Mutations in a minibinder against a Selenomonas HEPN domain protein

The site on this HEPN domain-containing protein from Selenomonas sp. posed the problem of binding a mostly helical surface rich in charged and polar groups. Such groups are well solvated, so a binder must compensate for the water it displaces. All structures and binding effects described here were predicted by computation, and none was measured experimentally.

Target sequence: MSGDETLLDIAKRNFVTAETMMKLVEADDGYLNVVGYHAEQAIELAIKHYLETHGIKYPMTHDISQLTARIPDEAMEPFEDIENSAANITNMEAKTRYIKNYRLSRRIVEKALHQAEGIIKWLANESAGDKDK

Starting binder, 76 residues: SSALAELEKYYKIVKHLPNAAKARVAYAIEDAKATGSSDEDLLEKVKAIVAKFKKFMEEFKKEGGEEGLADFLAAQ

A model of the two together, with the target as the first chain:
């Protein structure tokens, strides 16, 4: 059981869900919105995990740019691409739940999946390095 | 103050930058209030943010042309 669950654990589940749902897109492109929604959640939770574990306060928001703005300049290298994509990523949560006939493009969804995977792997490696000290 | 007047000019520029730049300026203002930073210190931070995102947009335009930049800005 997950008595010491982290936001990174929750981010990983959202990423795996998004990756799995991508297999459904060929039969029903409505799943592009489902994939994008969970990719945004994975990225959002990964960023919040970083901020929380470094003692940085952050607003309770889905706005990716408000979260990345809290990351110190010297730590931004792994987050830079996400910050530059922040509006697209934010819209994957904001526009996909209730807006009829809206569709995320496959291209931006695949990019968000790649970004989610990259930041989750980077964070997992950072945590492993901290345990070694 | 002269720094305050110059900050107002930069805030007008920021309105035309990506959401990430707006978020960084908003946080810089919040942090300046929390730490009691001078208008001069805040101005220096805002100038750096504007310079960073202007450079990014120029590089983005170089890669994707006017159409690519317009699409990026439309997504903001």

The starting binder met the target through its second and third helices. From helix 2, Ala20 and Ala23 packed against target Glu83 and Ser65 respectively, Arg24 reached a cluster of residues including target Asp73 and Glu83, and Tyr27 and Glu30 met target Arg70. From helix 3, Lys52, Phe53 and Phe56 faced target Glu80, Glu83 and Asn84. Each candidate carried several binder mutations and was compared with the working design, the best one found up to that point.

1. Tyrosine 27 to glycine with phenylalanine 56 to leucine gave a large predicted loss. Binder Tyr27 had lain against target Ala69 and Arg70, and Phe56 against target Asn84, whereas the smaller replacements only grazed Arg70 and Asn84. Contacts formed elsewhere, including a salt bridge from binder Asp31 to target Arg70, apparently could not make up for the two missing rings.

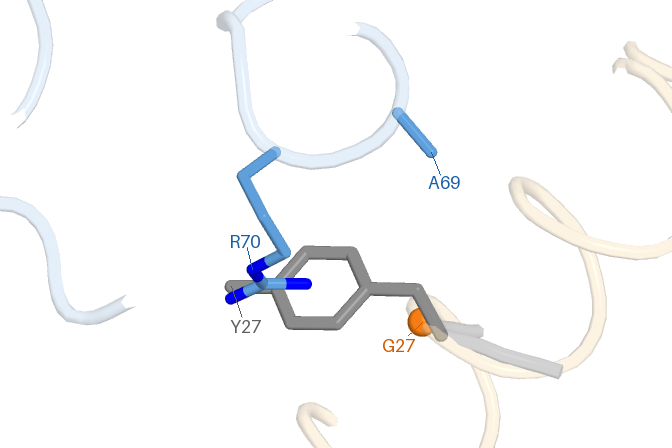
Tyrosine 27 to glycine beside target Ala69 and Arg70, with the old side chain in gray, the new one in orange and target residues in blue. Throughout, dashed lines are the polar contacts of just the one model drawn; some don't hold up in repeat predictions, and the text doesn't count them.

2. Arginine 24 to glutamine, phenylalanine 53 to leucine and phenylalanine 56 to isoleucine were together predicted to be severely damaging, and no reliable complex was modelled. Binder Arg24 had formed salt bridges with target Asp73 and Glu83, hydrogen-bonded to the backbone of Thr68 and Ile71, and rested against Ala69 and Met76. Glutamine is shorter and uncharged, though the rings removed from target Glu83 and Asn84 may also have mattered.

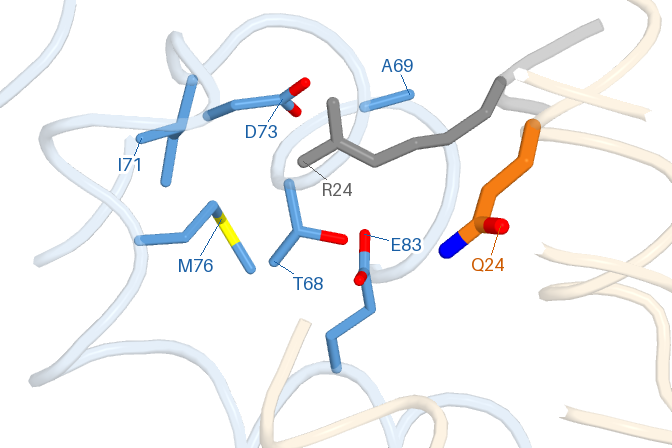
Arginine 24 to glutamine, overlaid on the earlier pose, among target Thr68, Ala69, Ile71, Asp73, Met76 and Glu83.

3. Computed binding went down sharply with alanine 23 to glycine, lysine 52 to glutamate and glutamine 76 to lysine, and the binder's placement became uncertain. Binder Lys52 had paired with target Glu80 and Glu83, so reversing its charge probably turned attraction into repulsion. Glycine also removed the methyl group that had met target Ser65.

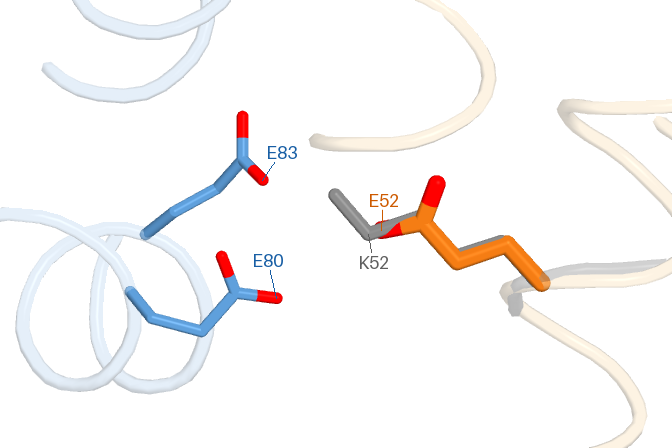
Lysine 52 to glutamate, overlaid on the earlier pose, with target Glu80 and Glu83.

4. A large predicted loss followed alanine 23 to proline, arginine 24 to serine and lysine 52 to glutamate, with no dependable binding geometry. Both positive charges facing the target's Asp73, Glu80 and Glu83 were gone, one of them reversed. Proline, which cannot donate a backbone hydrogen bond, may also have disturbed helix 2 beside target Ser65.

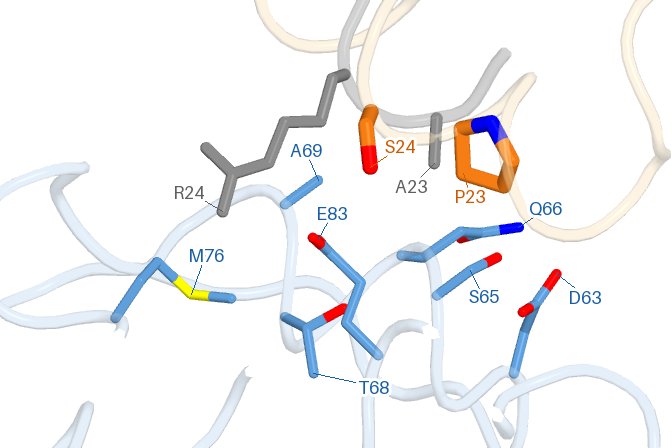
Arginine 24 to serine and alanine 23 to proline, overlaid on the earlier pose, near target Ser65, Thr68, Ala69, Met76 and Glu83.

5. Alanine 20 to aspartate with phenylalanine 56 to tyrosine was predicted to diminish binding greatly, leaving the complex poorly defined. Binder Ala20 had sat against target Glu83, where aspartate would add both bulk and a like charge. The effect of the extra hydroxyl near target Asn84 could not be separated from this.

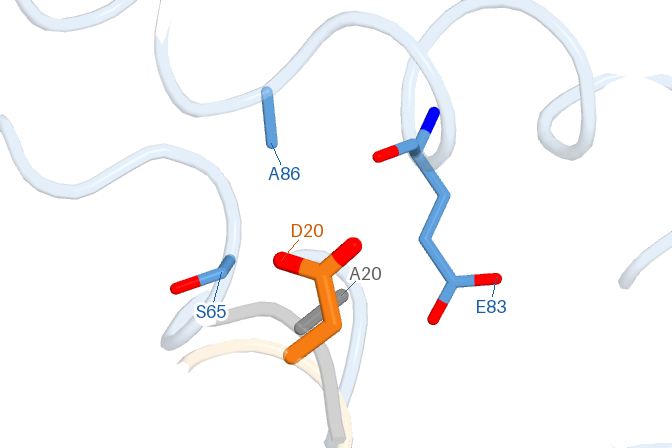
Alanine 20 to aspartate near target Ser65, Glu83 and Ala86.

6. Alanine 20 to glycine, lysine 52 to arginine and glycine 64 to asparagine were predicted to boost binding. Binder Arg52 kept the salt bridges to target Glu80 and Glu83 and also packed against Glu80, as might suit its broad guanidinium group. Gly20 only brushed target Ser65 and Glu83, as Asn64 did target Arg107. Binder Asn19, Phe53 and Phe72 gained packing with target Ala87, Asn84 and Asn88 respectively, while binder Glu30 lost its salt bridge. No single mutation could be credited, and all three entered the working design.

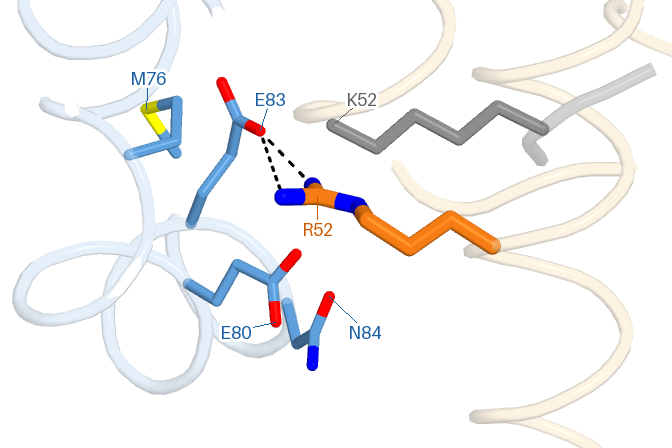
Lysine 52 to arginine with target Met76, Glu80, Glu83 and Asn84.

7. Glutamate 30 to alanine, phenylalanine 53 to methionine and asparagine 64 to phenylalanine were predicted to be strongly deleterious, and the binder could not be placed with confidence. Binder Glu30 and Asn64 had made little or no target contact, whereas Phe53 had covered target Glu83 and Asn84. Exchanging its rigid ring for a flexible chain was therefore a plausible cause.

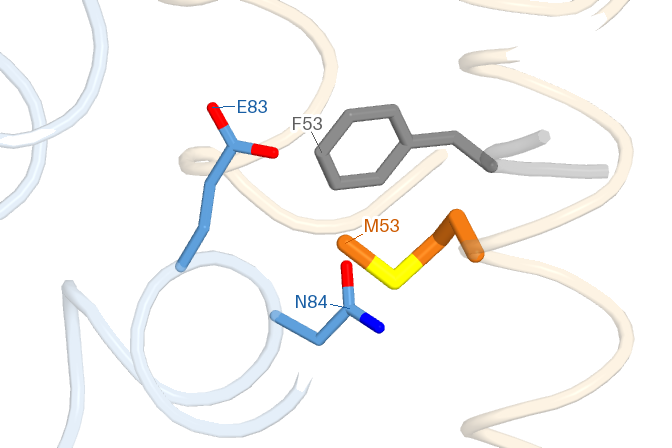
Phenylalanine 53 to methionine beside target Glu83 and Asn84.

8. With glutamate 30 to glutamine and phenylalanine 53 to tyrosine, computed binding fell steeply. Binder Tyr53 hydrogen-bonded to target Glu83 in place of the earlier packing on Glu83 and Asn84, and Gln30 scarcely reached target Arg70. Binder Asn19, Arg24 and Tyr27 each lost some packing, although other contacts appeared. A hydrogen bond to a carboxylate that water already serves well may have been a poor exchange for close fit.

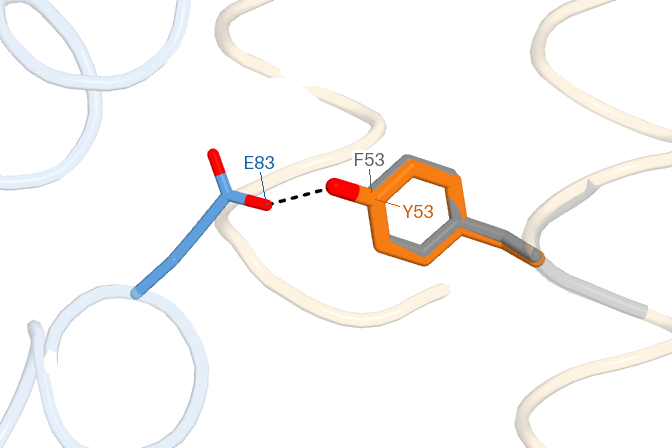
Phenylalanine 53 to tyrosine at target Glu83, with the earlier binder overlaid on the new pose.

9. Glycine 20 to lysine, arginine 24 to glutamine and phenylalanine 56 to tryptophan produced a large predicted loss and no trustworthy complex. Glutamine could not reproduce the salt bridges of binder Arg24, and a new positive charge at position 20 did not rescue the candidate. Lysine and tryptophan may also have crowded the approach to target Glu83 and Asn84.

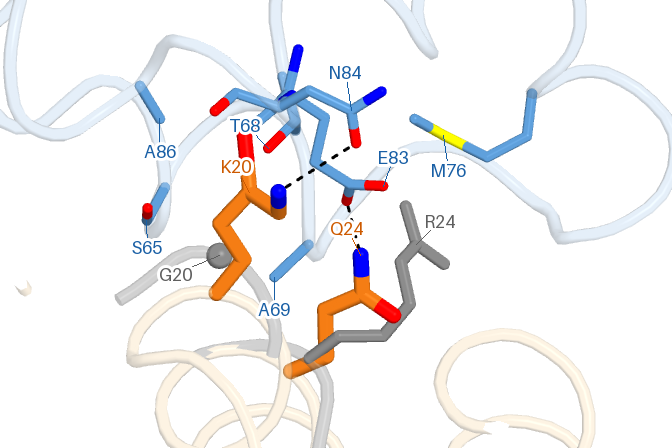
Arginine 24 to glutamine and glycine 20 to lysine near target Ser65, Thr68, Ala69, Met76, Glu83 and Asn84.

10. Leucine 17 to phenylalanine with alanine 48 to proline gave a predicted gain. Neither position, one in a binder loop and the other in helix 3, made steady target contact before or after. Binder Phe72 lost its packing on target Asn88, and binder Ala75 a backbone hydrogen bond to target Asn91. The contacts did not explain the gain, which may have arisen within the binder's own fold. Both mutations were carried into the working design.

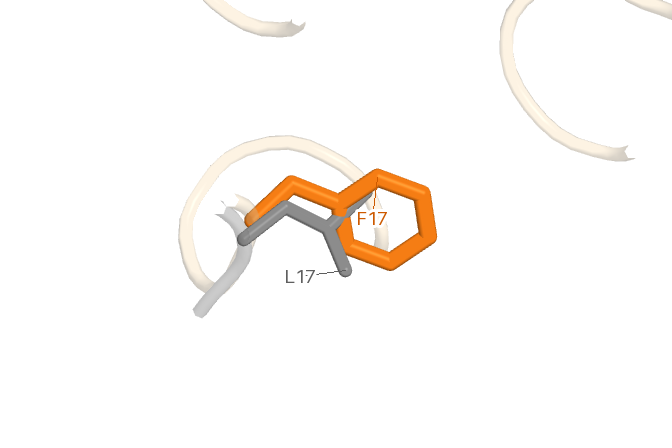
Leucine 17 to phenylalanine, with no target residue near enough to be shown.

11. Isoleucine 49 to methionine, arginine 52 to glutamine and phenylalanine 56 to glutamate were predicted to be highly damaging, and the binding mode was left unresolved. Binder Arg52 had packed on target Glu80 and formed a salt bridge with Glu83. Neutralizing it, while replacing the ring on target Asn84 with a carboxylate, probably made helix 3 too negative for this acidic patch.

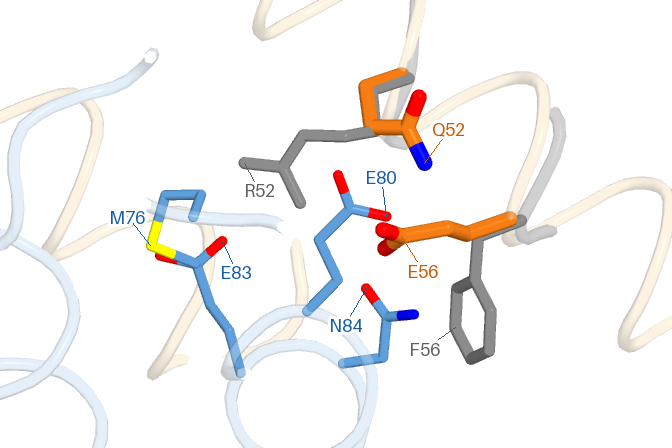
Arginine 52 to glutamine and phenylalanine 56 to glutamate, overlaid on the earlier pose, with target Met76, Glu80, Glu83 and Asn84.

12. Computed binding dropped heavily on changing arginine 24 to glutamate, arginine 52 to lysine and phenylalanine 53 to asparagine, and no convincing arrangement emerged. Binder Glu24 would face the like charges of target Asp73 and Glu83, and Asn53 offered no ring to cover Glu83 and Asn84. Lys52, already present in the starting interface, was the least likely cause.

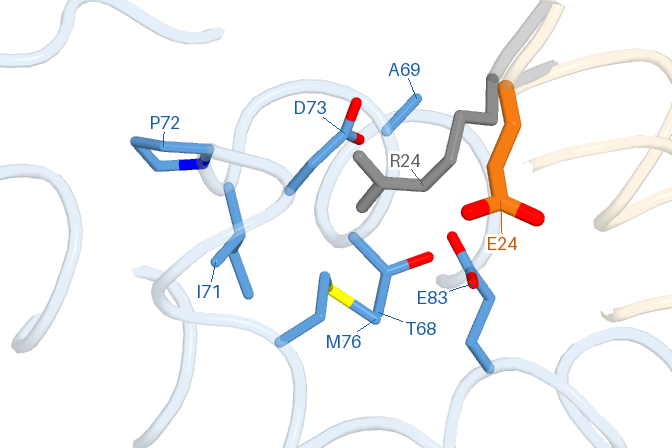
Arginine 24 to glutamate, overlaid on the earlier pose, near target Thr68, Ile71, Asp73, Met76 and Glu83.

13. Proline 18 to glutamine with glycine 20 to lysine was predicted to diminish binding severely, again without a reliable complex. Both original residues had touched the target only lightly, Pro18 at Asn84 and Gly20 at Ser65 and Glu83. Lysine might have complemented target Glu83 in charge but probably lacked room. Removing proline could also have loosened the binder loop.

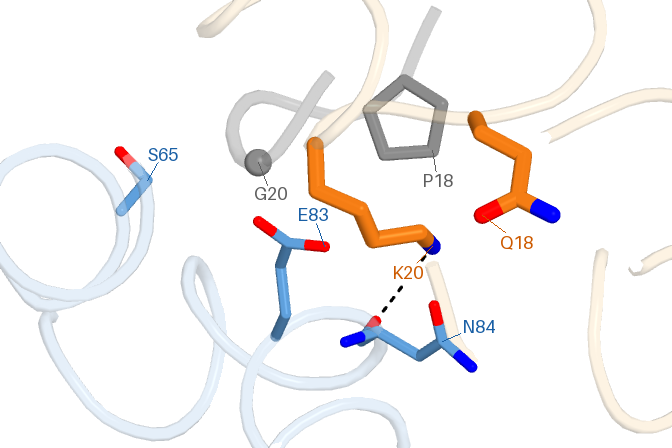
Glycine 20 to lysine and proline 18 to glutamine near target Ser65, Glu83 and Asn84.

14. Arginine 24 to lysine, tyrosine 27 to tryptophan and glutamine 76 to alanine brought a large predicted loss. Binder Lys24 kept the hydrogen bonds to the backbone of target Thr68 and Ile71 but neither salt bridge, although binder Arg52 now paired with target Asp73. Trp27 packed on target Ala69 and Arg70 as tyrosine had, and binder position 76 still only skimmed target Ala87. The lost salt bridges, and Phe53's departure from target Asn84, may have contributed.

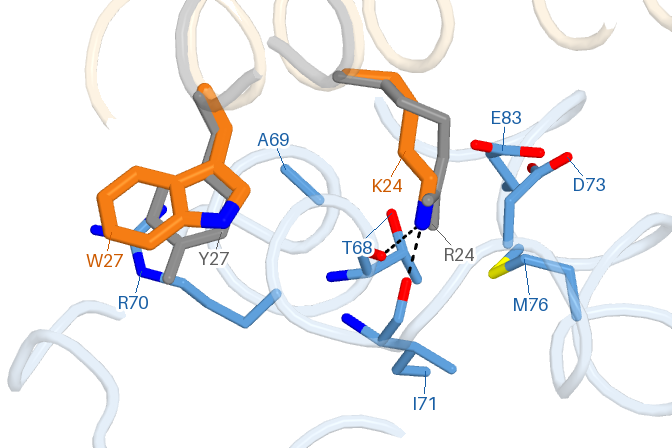
Arginine 24 to lysine and tyrosine 27 to tryptophan with target Thr68, Ala69, Arg70, Ile71, Asp73, Met76 and Glu83.

15. Arginine 24 to lysine and tyrosine 27 to tryptophan, now with phenylalanine 72 to tyrosine, were predicted to be roughly neutral. Binder Lys24 and Trp27 made the same contacts as in candidate 14. Tyr72, in helix 4, added a hydrogen bond to the backbone of target Asn84, and binder Ile49 packed on target Asp73. Tyr72 may have offset a cost of the shared mutations, or Ala76 may have harmed the previous candidate; the comparison could not distinguish these. The working design was retained.

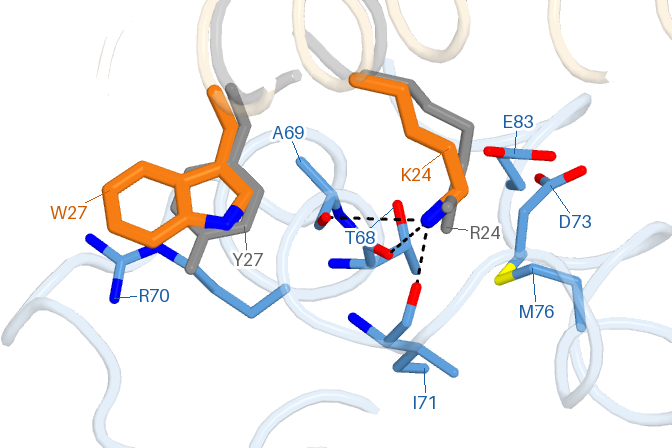
Arginine 24 to lysine and tyrosine 27 to tryptophan near target Ala69, Arg70, Asp73 and Glu83.

16. Arginine 24 to phenylalanine with tyrosine 27 to phenylalanine was predicted to be very deleterious, and the binder had no well-supported position. Phe27 preserved a ring for target Ala69 and Arg70. Phe24, however, could neither donate side-chain hydrogen bonds to the target backbone nor balance target Asp73 and Glu83, making it the likelier cause.

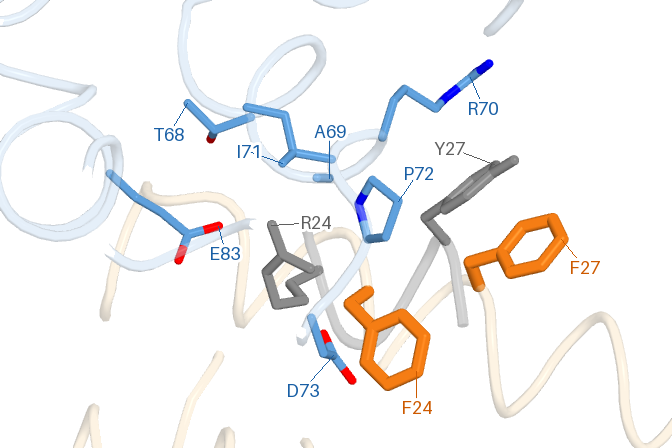
Arginine 24 and tyrosine 27 each changed to phenylalanine, overlaid on the earlier pose, near target Ala69, Arg70, Ile71, Asp73 and Glu83.

17. Computed binding went down with glycine 20 to alanine, tyrosine 27 to lysine and arginine 52 to lysine, though less steeply than in the other losses. Binder Ala20 and Lys52 recovered their starting contacts with target Glu83 and Glu80, while packing gained in candidate 6 at target Ala87 and Asn84 disappeared. Lys27 no longer packed on target Ala69 and brought a like charge close to Arg70. Both the reversions and this repulsion probably played a part.

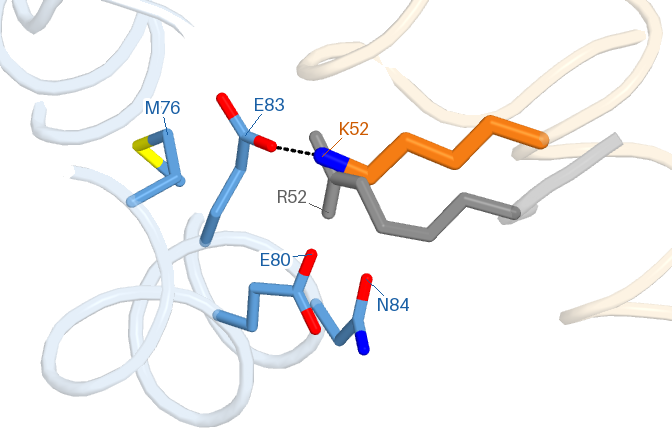
Arginine 52 to lysine with target Met76, Glu80, Glu83 and Asn84.

18. Phenylalanine 53 to tyrosine, phenylalanine 56 to leucine and alanine 75 to methionine were predicted to be strongly damaging. The binder shifted on the target, Tyr53 again traded packing for a hydrogen bond to target Glu83, and Leu56 made no steady contact. Met75 only grazed target Ala87 and Asn88, while binder Arg24 lost packing on target Met76 and Glu83. The two phenylalanines may thus have helped to seat the wider interface.

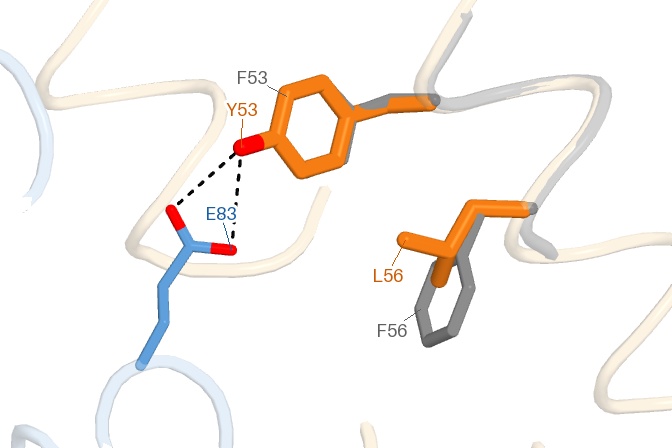
Phenylalanine 53 to tyrosine and phenylalanine 56 to leucine near target Glu83, with the earlier binder overlaid on the new pose.

The best design overall was candidate 10, which had a confidently modelled interface and was predicted to bind better than the start. It carried leucine 17 to phenylalanine, alanine 20 to glycine, alanine 48 to proline, lysine 52 to arginine and glycine 64 to asparagine.

Final binder sequence: SSALAELEKYYKIVKHFPNGAKARVAYAIEDAKATGSSDEDLLEKVKPIVARFKKFMEEFKKENGEEGLADFLAAQ

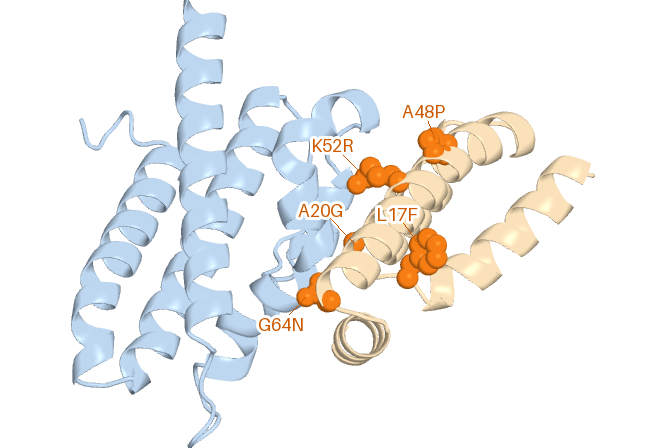
The final complex, with the target in pale blue, the binder in pale orange and side chains that differ from the start as orange spheres.

Because mutations were always combined, the preferences of this target remained inferences. The predictions favored long, positively charged side chains at binder positions 24 and 52, facing target Asp73, Glu80 and Glu83. Arginine occupied both in the best design, with Arg24 also hydrogen-bonding to the backbone of target Thr68 and Ile71. Lysine could maintain the interface at either position, but every candidate with a neutral or acidic residue at one of them lacked a reliable complex.

Around these charges, the predictions favored flat rings: Phe53 over target Glu83 and Asn84, Phe56 on Asn84, and tyrosine, or possibly tryptophan, at position 27 against Ala69 and Arg70. Small residues suited binder positions 20 and 23, close to target Glu83 and Ser65, and binder Asn19 added packing on target Ala87. The predictions argued against bulk or charge at position 20, glycine or lysine at 27, and replacing either Phe53 or Phe56, even with tyrosine.